Engineer: The target is the FeS assembly SUF system protein, possibly one domain of it. The binder, a nanobody, covers a surface of helices, strand edges and loops, where greasy patches sit beside acidic side chains. Both chains are numbered sequentially from their first residue.
Target sequence: MGDISEDQIMEQLEEVVDPEFDINIVDLGLIYEVTVEGNKVDILMTLTTRGCPFHGIFRDIINEELNKLDGVEEIDIELTFDPHWDPEMMSDEARREFGNIPGRSAF
Starting nanobody, our first parent sequence: EVQLVESGGGLVQAGGSLRLSCVASGIISSNSAMAWYRQPPGNERDWVATITPWRTDYADSVKGRFTVSRDNAKNTLYLQMNSLEPEDTATYYCWDVKNKIWGQGTLVTVSS

Backbone model:
Amino acid sequence: MGDISEDQIMEQLEEVVDPEFDINIVDLGLIYEVTVEGNKVDILMTLTTRGCPFHGIFRDIINEELNKLDGVEEIDIELTFDPHWDPEMMSDEARREFGNIPGRSAF
Amino acid sequence: EVQLVESGGGLVQAGGSLRLSCVASGIISSNSAMAWYRQPPGNERDWVATITPWRTDYADSVKGRFTVSRDNAKNTLYLQMNSLEPEDTATYYCWDVKNKIWGQGTLVTVSS
């Protein structure tokens, strides 16, 4: 059936960009866990702020991107803020790109 | 029922090192996100570090001094703390992010 791996899901999530930061959600550090059981994908993630107005949009975008993968039938997304997102959660690559623009280095 | 038990805390002089352990009573998935928090006396719990299969992340105040790691075969999460300062004095807790389970805490006291 579906031989989807957690690594494939993480790779696909790199296509989902946070519109506020213009950084994909994986490099931004928003993904805490991914679990794949057959055709079901469970994602545990956070947002940059607890009151982010885009969380519903993120669910829609994530669903759209992951459904491009053959074998994905069900996607559950759980939000948590323990831990809260912190700018230190950004990848080194994202931090280097962000640091080339003065406003981004203010983190 | 999964329980988390921290150990390794104690009294140490500034500049010293300690290694904390957090042992789980049940099997922790290699995919589980785990975290360390600390609660300084009279203050709220603060996030310290997070470990997932894909990365480790650290609060700015400890980055470069603390290292989180895990040994999945032993069901154990570690926090190596170097270059300790009095401000690191706190009760340290491990946290299972998905299951929302706190450990009991281990006290670290850093003296001048």
What holds them together at the outset?

Analyst: In the model, three regions. In CDR1, the backbone of the binder's Ala33 hydrogen-bonds to the target's Glu33. In CDR2, binder Trp54 hydrogen-bonds to target Asp7 and packs against Met10 and Val34. In CDR3, binder Val97 rests on target Leu44 and Pro83, with Lys98 also against Leu44 and Trp95 bonded to the backbone of Asp82. Framework residues add more: Tyr37 and Trp47 cover Pro83, and Lys63 forms a salt bridge with Glu88. Every structure and binding effect discussed here is calculated; none has been measured.

Engineer: Is binding lost with threonine 50 to serine in CDR2 plus valine 97 to threonine in CDR3?

Analyst: Yes, a decline is predicted, so the parent sequence stays. Thr50 only grazes target Pro83, while Val97 packs on Leu44 and Pro83. The mutant gets no reliable placement, so its contacts can't be read. Threonine is more polar than valine and probably suits that greasy pair less well, but the two mutations aren't separated.

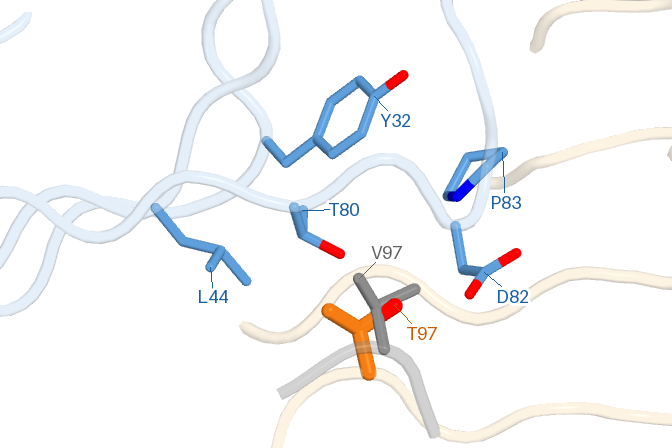
Valine 97 to threonine, with the old side chain in gray, the new one in orange and target residues including Leu44 and Pro83 in blue. Throughout, dashed lines are the polar contacts of just the one model drawn; a bond that most other predictions lack is treated as absent in the text.

Engineer: If we introduced asparagine 31 to valine in CDR1 and threonine 52 to glutamine in CDR2, should we expect the binder to improve?

Analyst: No, the prediction is a decline, and neither mutation is kept. Asn31 lightly touches target Glu6, Glu33 and Val34, and Thr52 packs on Tyr32. The mutant's pose is too uncertain to show what replaces them. Valine gives up asparagine's polar group beside two acidic residues, a possible reason, though glutamine may share the blame.

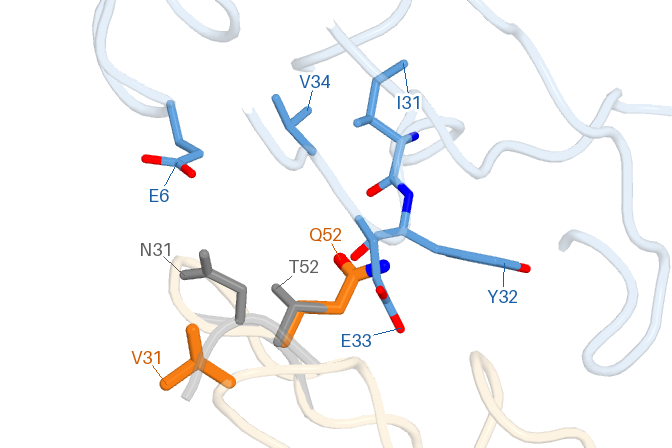
Asparagine 31 to valine and threonine 52 to glutamine, laid onto the earlier design's pose, near target Glu6, Tyr32, Glu33 and Val34.

Engineer: I need a binder at least as good as the parent sequence. Does the mutant with threonine 50 to methionine and arginine 55 to glycine, both in CDR2, clear that bar?

Analyst: No, it is predicted to fall short, and the parent sequence is unchanged. Thr50 grazes target Pro83; Arg55 makes light contact with Val26, Gly29 and Met89. The model offers no dependable pose for the mutant. Glycine has no side chain to replace arginine's touches, which may contribute, but methionine's added bulk arrived at the same time.

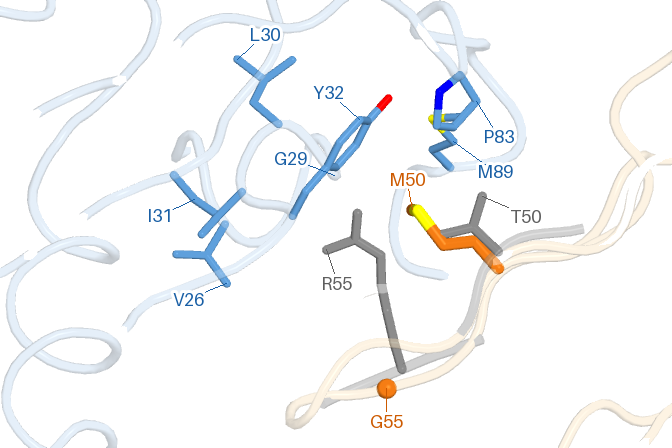
Arginine 55 to glycine and threonine 50 to methionine, near target Val26, Gly29, Pro83 and Met89.

Engineer: Please let me know whether serine 29 to proline in CDR1, together with lysine 100 to arginine in CDR3, tends to improve or spoil binding.

Analyst: It tends to improve it, by prediction, and both mutations enter the parent sequence. Residue 29 has no steady target contact before or after. Residue 100 keeps its positive charge and its light touches on target Glu78 and Thr80, adding Leu79. The clearer gain is elsewhere: binder Asn31 now hydrogen-bonds to Thr35 and to the backbone of Val34. Those bonds may explain the improvement, but which mutation brings them is unknown.

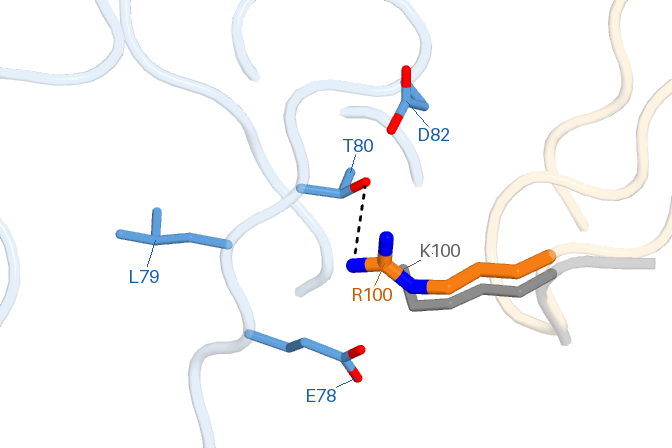
Lysine 100 to arginine, near target Glu78, Leu79, Thr80 and Asp82.

Engineer: What does threonine 50 to asparagine, alone this time, do to the binder's affinity?

Analyst: It lowers it, according to the prediction, so threonine stays. Thr50 lightly touches target Pro83 and Met89; asparagine keeps both touches and adds a faint one to Tyr32. Meanwhile binder Asn31 loses its bond to Thr35, and Trp54 no longer packs on Glu33. Asparagine's greater polarity may fit poorly beside proline and methionine.

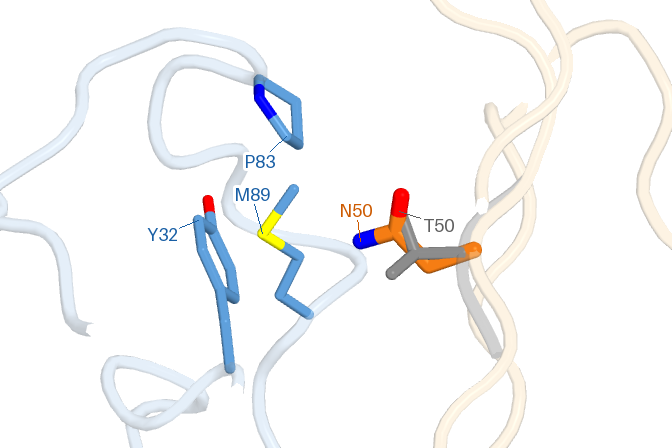
Threonine 50 to asparagine, near target Tyr32, Pro83 and Met89.

Engineer: Is the asparagine 31 to serine mutant, changed in CDR1, better, worse or the same as the parent sequence?

Analyst: Worse, as modelled, and asparagine is retained. In the parent sequence Asn31 hydrogen-bonds to target Thr35 and to the backbone of Val34. Serine only brushes Glu33, Val34 and Thr35, with neither bond present. Serine is polar too, but shorter, so it may not reach as well.

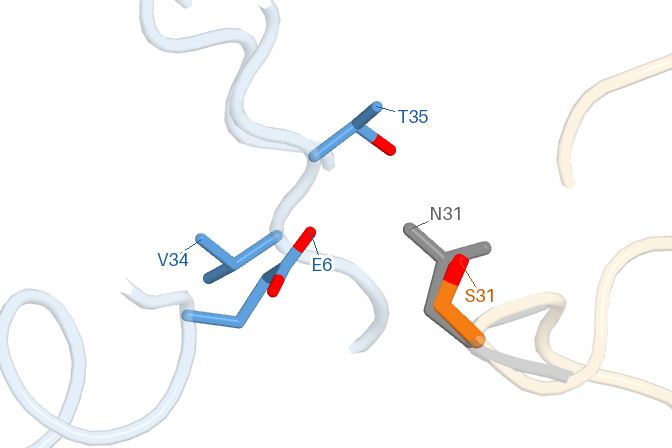
Asparagine 31 to serine, near target Glu6, Val34 and Thr35.

Engineer: Is binding lost with lysine 98 to tyrosine in CDR3?

Analyst: Yes, a large loss is predicted, and the mutation is dropped. In the parent sequence Lys98 packs on target Leu44 and also forms a salt bridge with Glu78. No trustworthy pose emerges for the tyrosine mutant. Tyrosine could still offer a greasy surface, but not the positive charge that pairs with glutamate, and that is the likely cost.

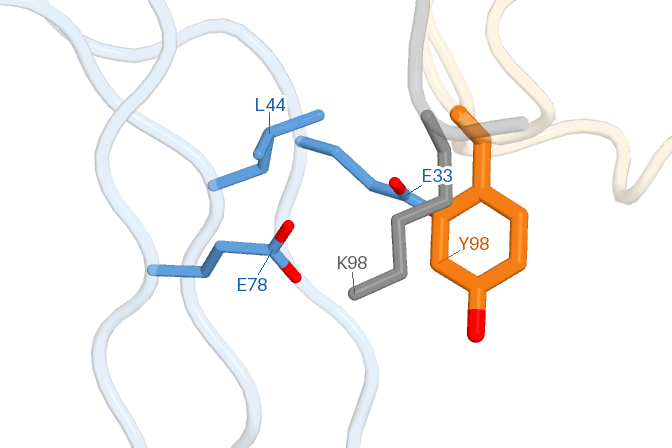
Lysine 98 to tyrosine, near target Glu33, Leu44 and Glu78.

Engineer: If we introduced valine 97 to isoleucine in CDR3, should we expect the binder to improve?

Analyst: No, no meaningful change is predicted, so the parent sequence keeps valine. Isoleucine packs on the same target residues, Leu44 and Pro83, as one would expect from a similarly greasy side chain only slightly larger. Around it, Asn31 loses its bond to Thr35, Ala33 stops packing on Glu33, and binder Arg55 comes near the like-charged Arg95. None of this shifts the overall prediction.

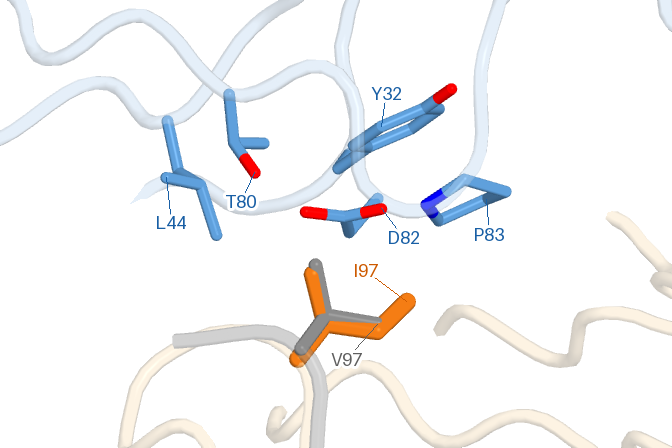
Valine 97 to isoleucine, near target Tyr32, Leu44, Thr80, Asp82 and Pro83.

Engineer: I need to at least match the parent sequence. Does valine 97 to tyrosine clear that bar?

Analyst: No, it is predicted to fall far short, and valine remains. The parent's contacts with target Leu44 and Pro83 have no readable counterpart, because the mutant's placement is unsettled. Tyrosine is much larger than valine or isoleucine, so this spot may simply lack room for it.

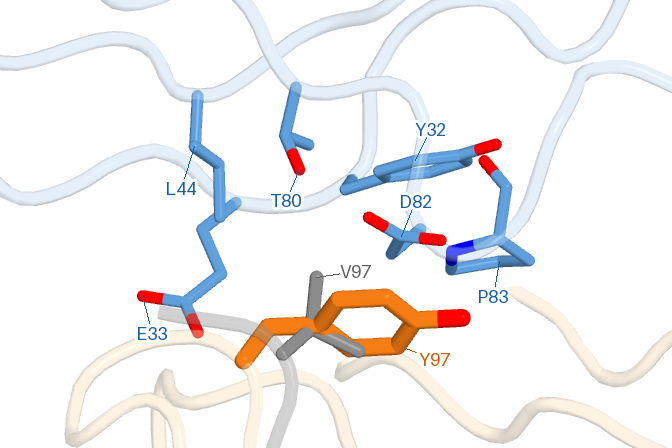
Valine 97 to tyrosine, laid onto the earlier design's pose, near target Tyr32, Leu44, Asp82 and Pro83.

Engineer: Could you tell me whether valine 97 to leucine combined with lysine 98 to aspartate, side by side in CDR3, tends to improve or spoil binding?

Analyst: It tends to spoil it, and the predicted drop is large; neither mutation is kept. Val97 sits on target Leu44 and Pro83, and Lys98 pairs with Glu78. The mutant has no pose firm enough to interpret. Aspartate would set a negative charge where lysine met a glutamate, a plausible cause of trouble. Leucine's own effect stays hidden.

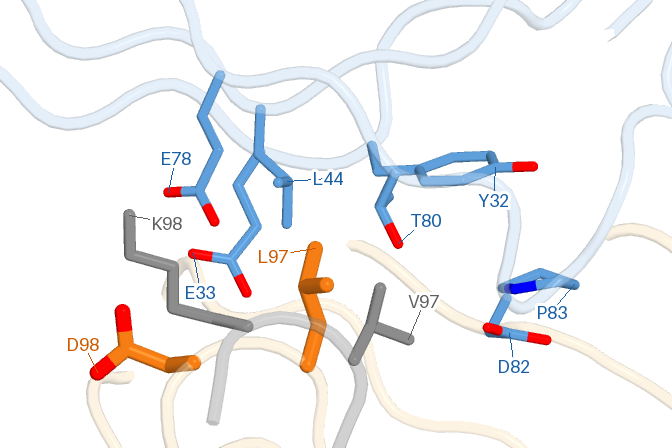
Valine 97 to leucine and lysine 98 to aspartate, laid onto the earlier design's pose, near target Leu44, Glu78 and Pro83.

Engineer: What does serine 32 to asparagine in CDR1 do to the binder's affinity?

Analyst: It lowers it sharply, by prediction, so serine stays. That is surprising from the contacts alone: Ser32 only grazes target Glu33, and the mutant yields no clear pose to compare. Asparagine is larger, which may matter in a tight spot, but the contacts don't explain so big a drop.

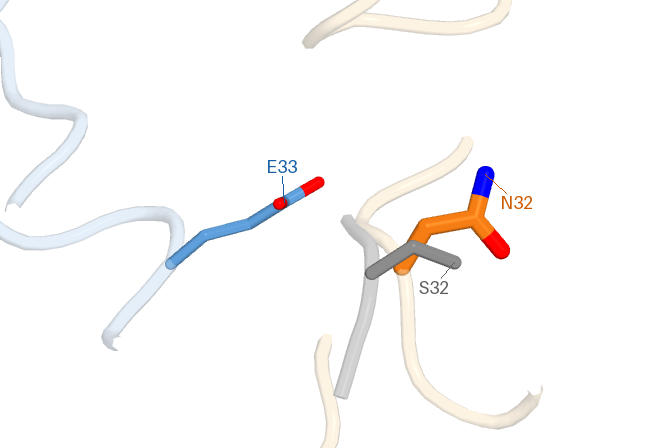
Serine 32 to asparagine, near target Glu33.

Engineer: Is the mutant with alanine 33 to asparagine in CDR1 and valine 97 to arginine in CDR3 better, worse or the same?

Analyst: Much worse, the model predicts, and the parent sequence stands. Ala33 packs on target Tyr32 and Glu33 and bonds to Glu33 through its backbone; Val97 covers Leu44 and Pro83. The mutant's arrangement can't be resolved. Both replacements are bigger and more polar than the originals, which probably suits these close contacts badly, though their separate effects are unknown.

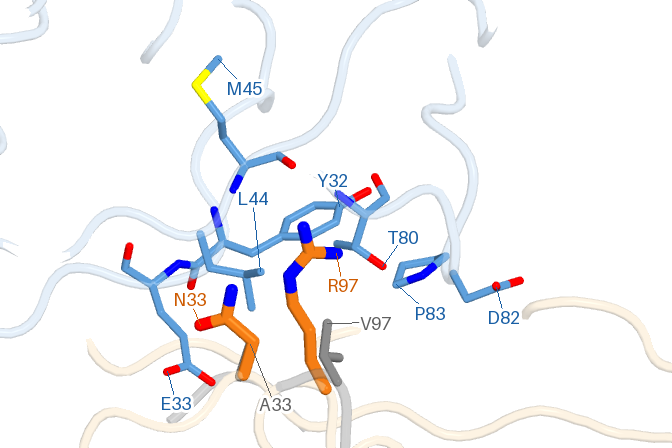
Valine 97 to arginine and alanine 33 to asparagine, laid onto the earlier design's pose, near target Tyr32, Glu33, Leu44 and Pro83.

Engineer: Is binding lost with aspartate 57 to leucine in CDR2?

Analyst: Yes, a large decline is predicted, and aspartate is kept. Asp57 packs on target Met89. Leucine might seem a natural partner for methionine, yet the mutant gets no dependable placement. Its extra bulk may be the difficulty, but the contacts leave this open.

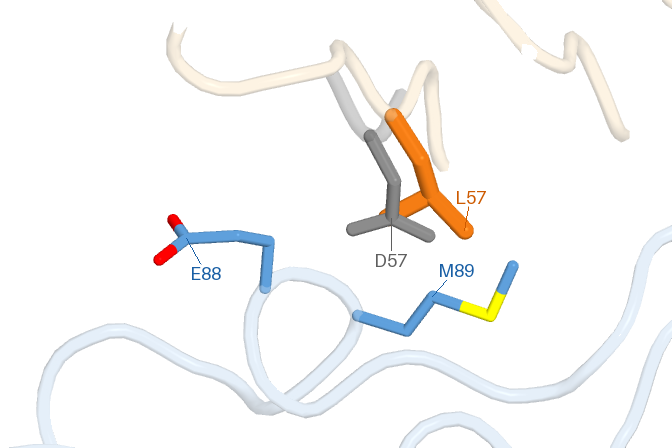
Aspartate 57 to leucine, near target Glu88 and Met89.

Engineer: If we introduced proline 53 to lysine in CDR2, should we expect the binder to improve?

Analyst: Yes, a large improvement is predicted, and lysine 53 joins the parent sequence. Pro53 has no steady target contact. Lysine forms salt bridges with target Glu6 and Asp7, a positive charge meeting two negative ones, which is the likely source of the gain. Asn31 loses its bond to Thr35, evidently an affordable loss here.

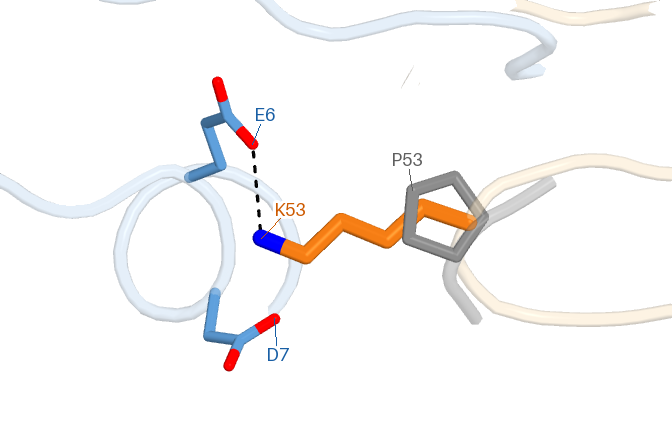
Proline 53 to lysine, near target Glu6 and Asp7.

Engineer: I need at least the parent's performance. Does threonine 52 to asparagine with aspartate 57 to alanine, both in CDR2, clear that bar?

Analyst: Yes, and it is predicted to surpass it, so both mutations carry forward. Thr52 packed on target Tyr32; asparagine instead hydrogen-bonds to the backbone of Ile31 and Tyr32. Alanine 57 still packs on Met89, without the bulk of leucine. Nearby, Arg55 trades a bond to the backbone of Met90 for one to the backbone of Val26. The new asparagine bonds may help, but the two mutations were not tested apart.

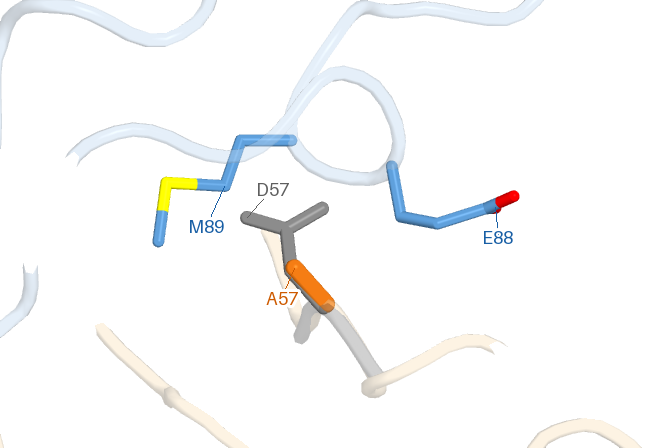
Aspartate 57 to alanine, near target Glu88 and Met89.

Engineer: Please let me know whether valine 97 to isoleucine, revisited in this new parent sequence, improves or spoils binding.

Analyst: It seems to do neither; predicted binding is about the same, and valine stays. Isoleucine again packs on target Leu44 and Pro83, consistent with its similar character. Asn31 loses its bond to the backbone of Val34, without a meaningful overall effect.

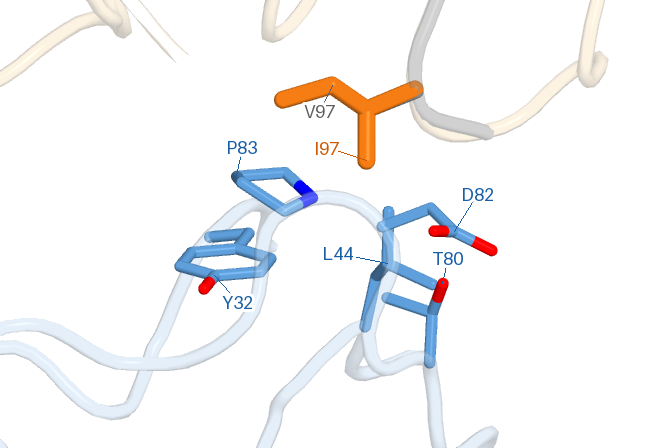
Valine 97 to isoleucine, near target Tyr32, Leu44, Thr80, Asp82 and Pro83.

Engineer: Which design is the overall best, then?

Analyst: The one joining serine 29 to proline, threonine 52 to asparagine, proline 53 to lysine, aspartate 57 to alanine and lysine 100 to arginine. It is predicted to bind far better than the starting nanobody, with a confidently modelled interface.
Final nanobody: EVQLVESGGGLVQAGGSLRLSCVASGIIPSNSAMAWYRQPPGNERDWVATINKWRTAYADSVKGRFTVSRDNAKNTLYLQMNSLEPEDTATYYCWDVKNRIWGQGTLVTVSS

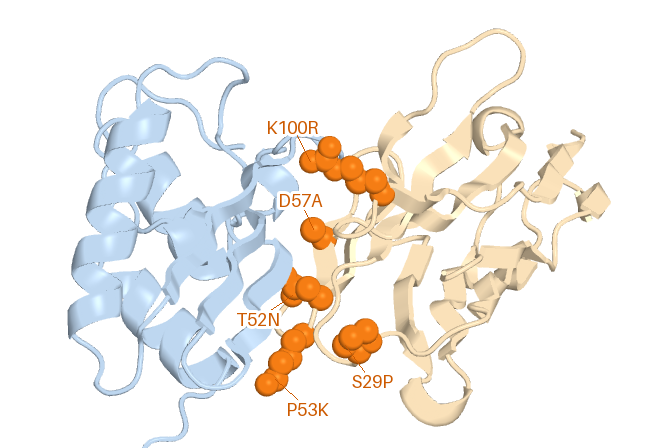
The whole final complex, with the target in pale blue, the binder in pale orange and the side chains that differ from the start as orange spheres.

Engineer: What does this target want from a binder?

Analyst: Above all, the predictions favor positive charge opposite its acidic residues. Lysine 53 near target Glu6 and Asp7 is the clearest case, having been tested alone; in the final model it bridges Asp7. Lysine 98 pairs with Glu78, and both replacements tried there fared far worse, though aspartate came with a second change. Lysine 63 bridges Glu88 but was never varied.

Against Leu44 and Pro83, position 97 favors a compact, greasy side chain. Valine and isoleucine are predicted equal, and tyrosine is far worse. Threonine, leucine and arginine also appeared in losing mutants, but always with a partner mutation.

In CDR2, asparagine 52 can bond to the backbone of Ile31 and Tyr32, and a small alanine 57 suits Met89, though their benefit is known only jointly. Leucine at 57 is predicted to be harmful. Trp54, untested, holds Asp7 and packs on Met10 and Val34. Threonine 50 is best left alone: all three replacements lost, asparagine on its own.

In CDR1, the predictions favor keeping asparagine 31, although its individual bonds come and go without always changing the outcome. Serine 32 is also worth keeping, for reasons the contacts don't reveal. Alanine 33 looks well suited to its close contacts, but its only replacement was tested alongside another. What to avoid, then, is bulk in the tight spots, negative charge facing Glu78, and the loss of lysine 98.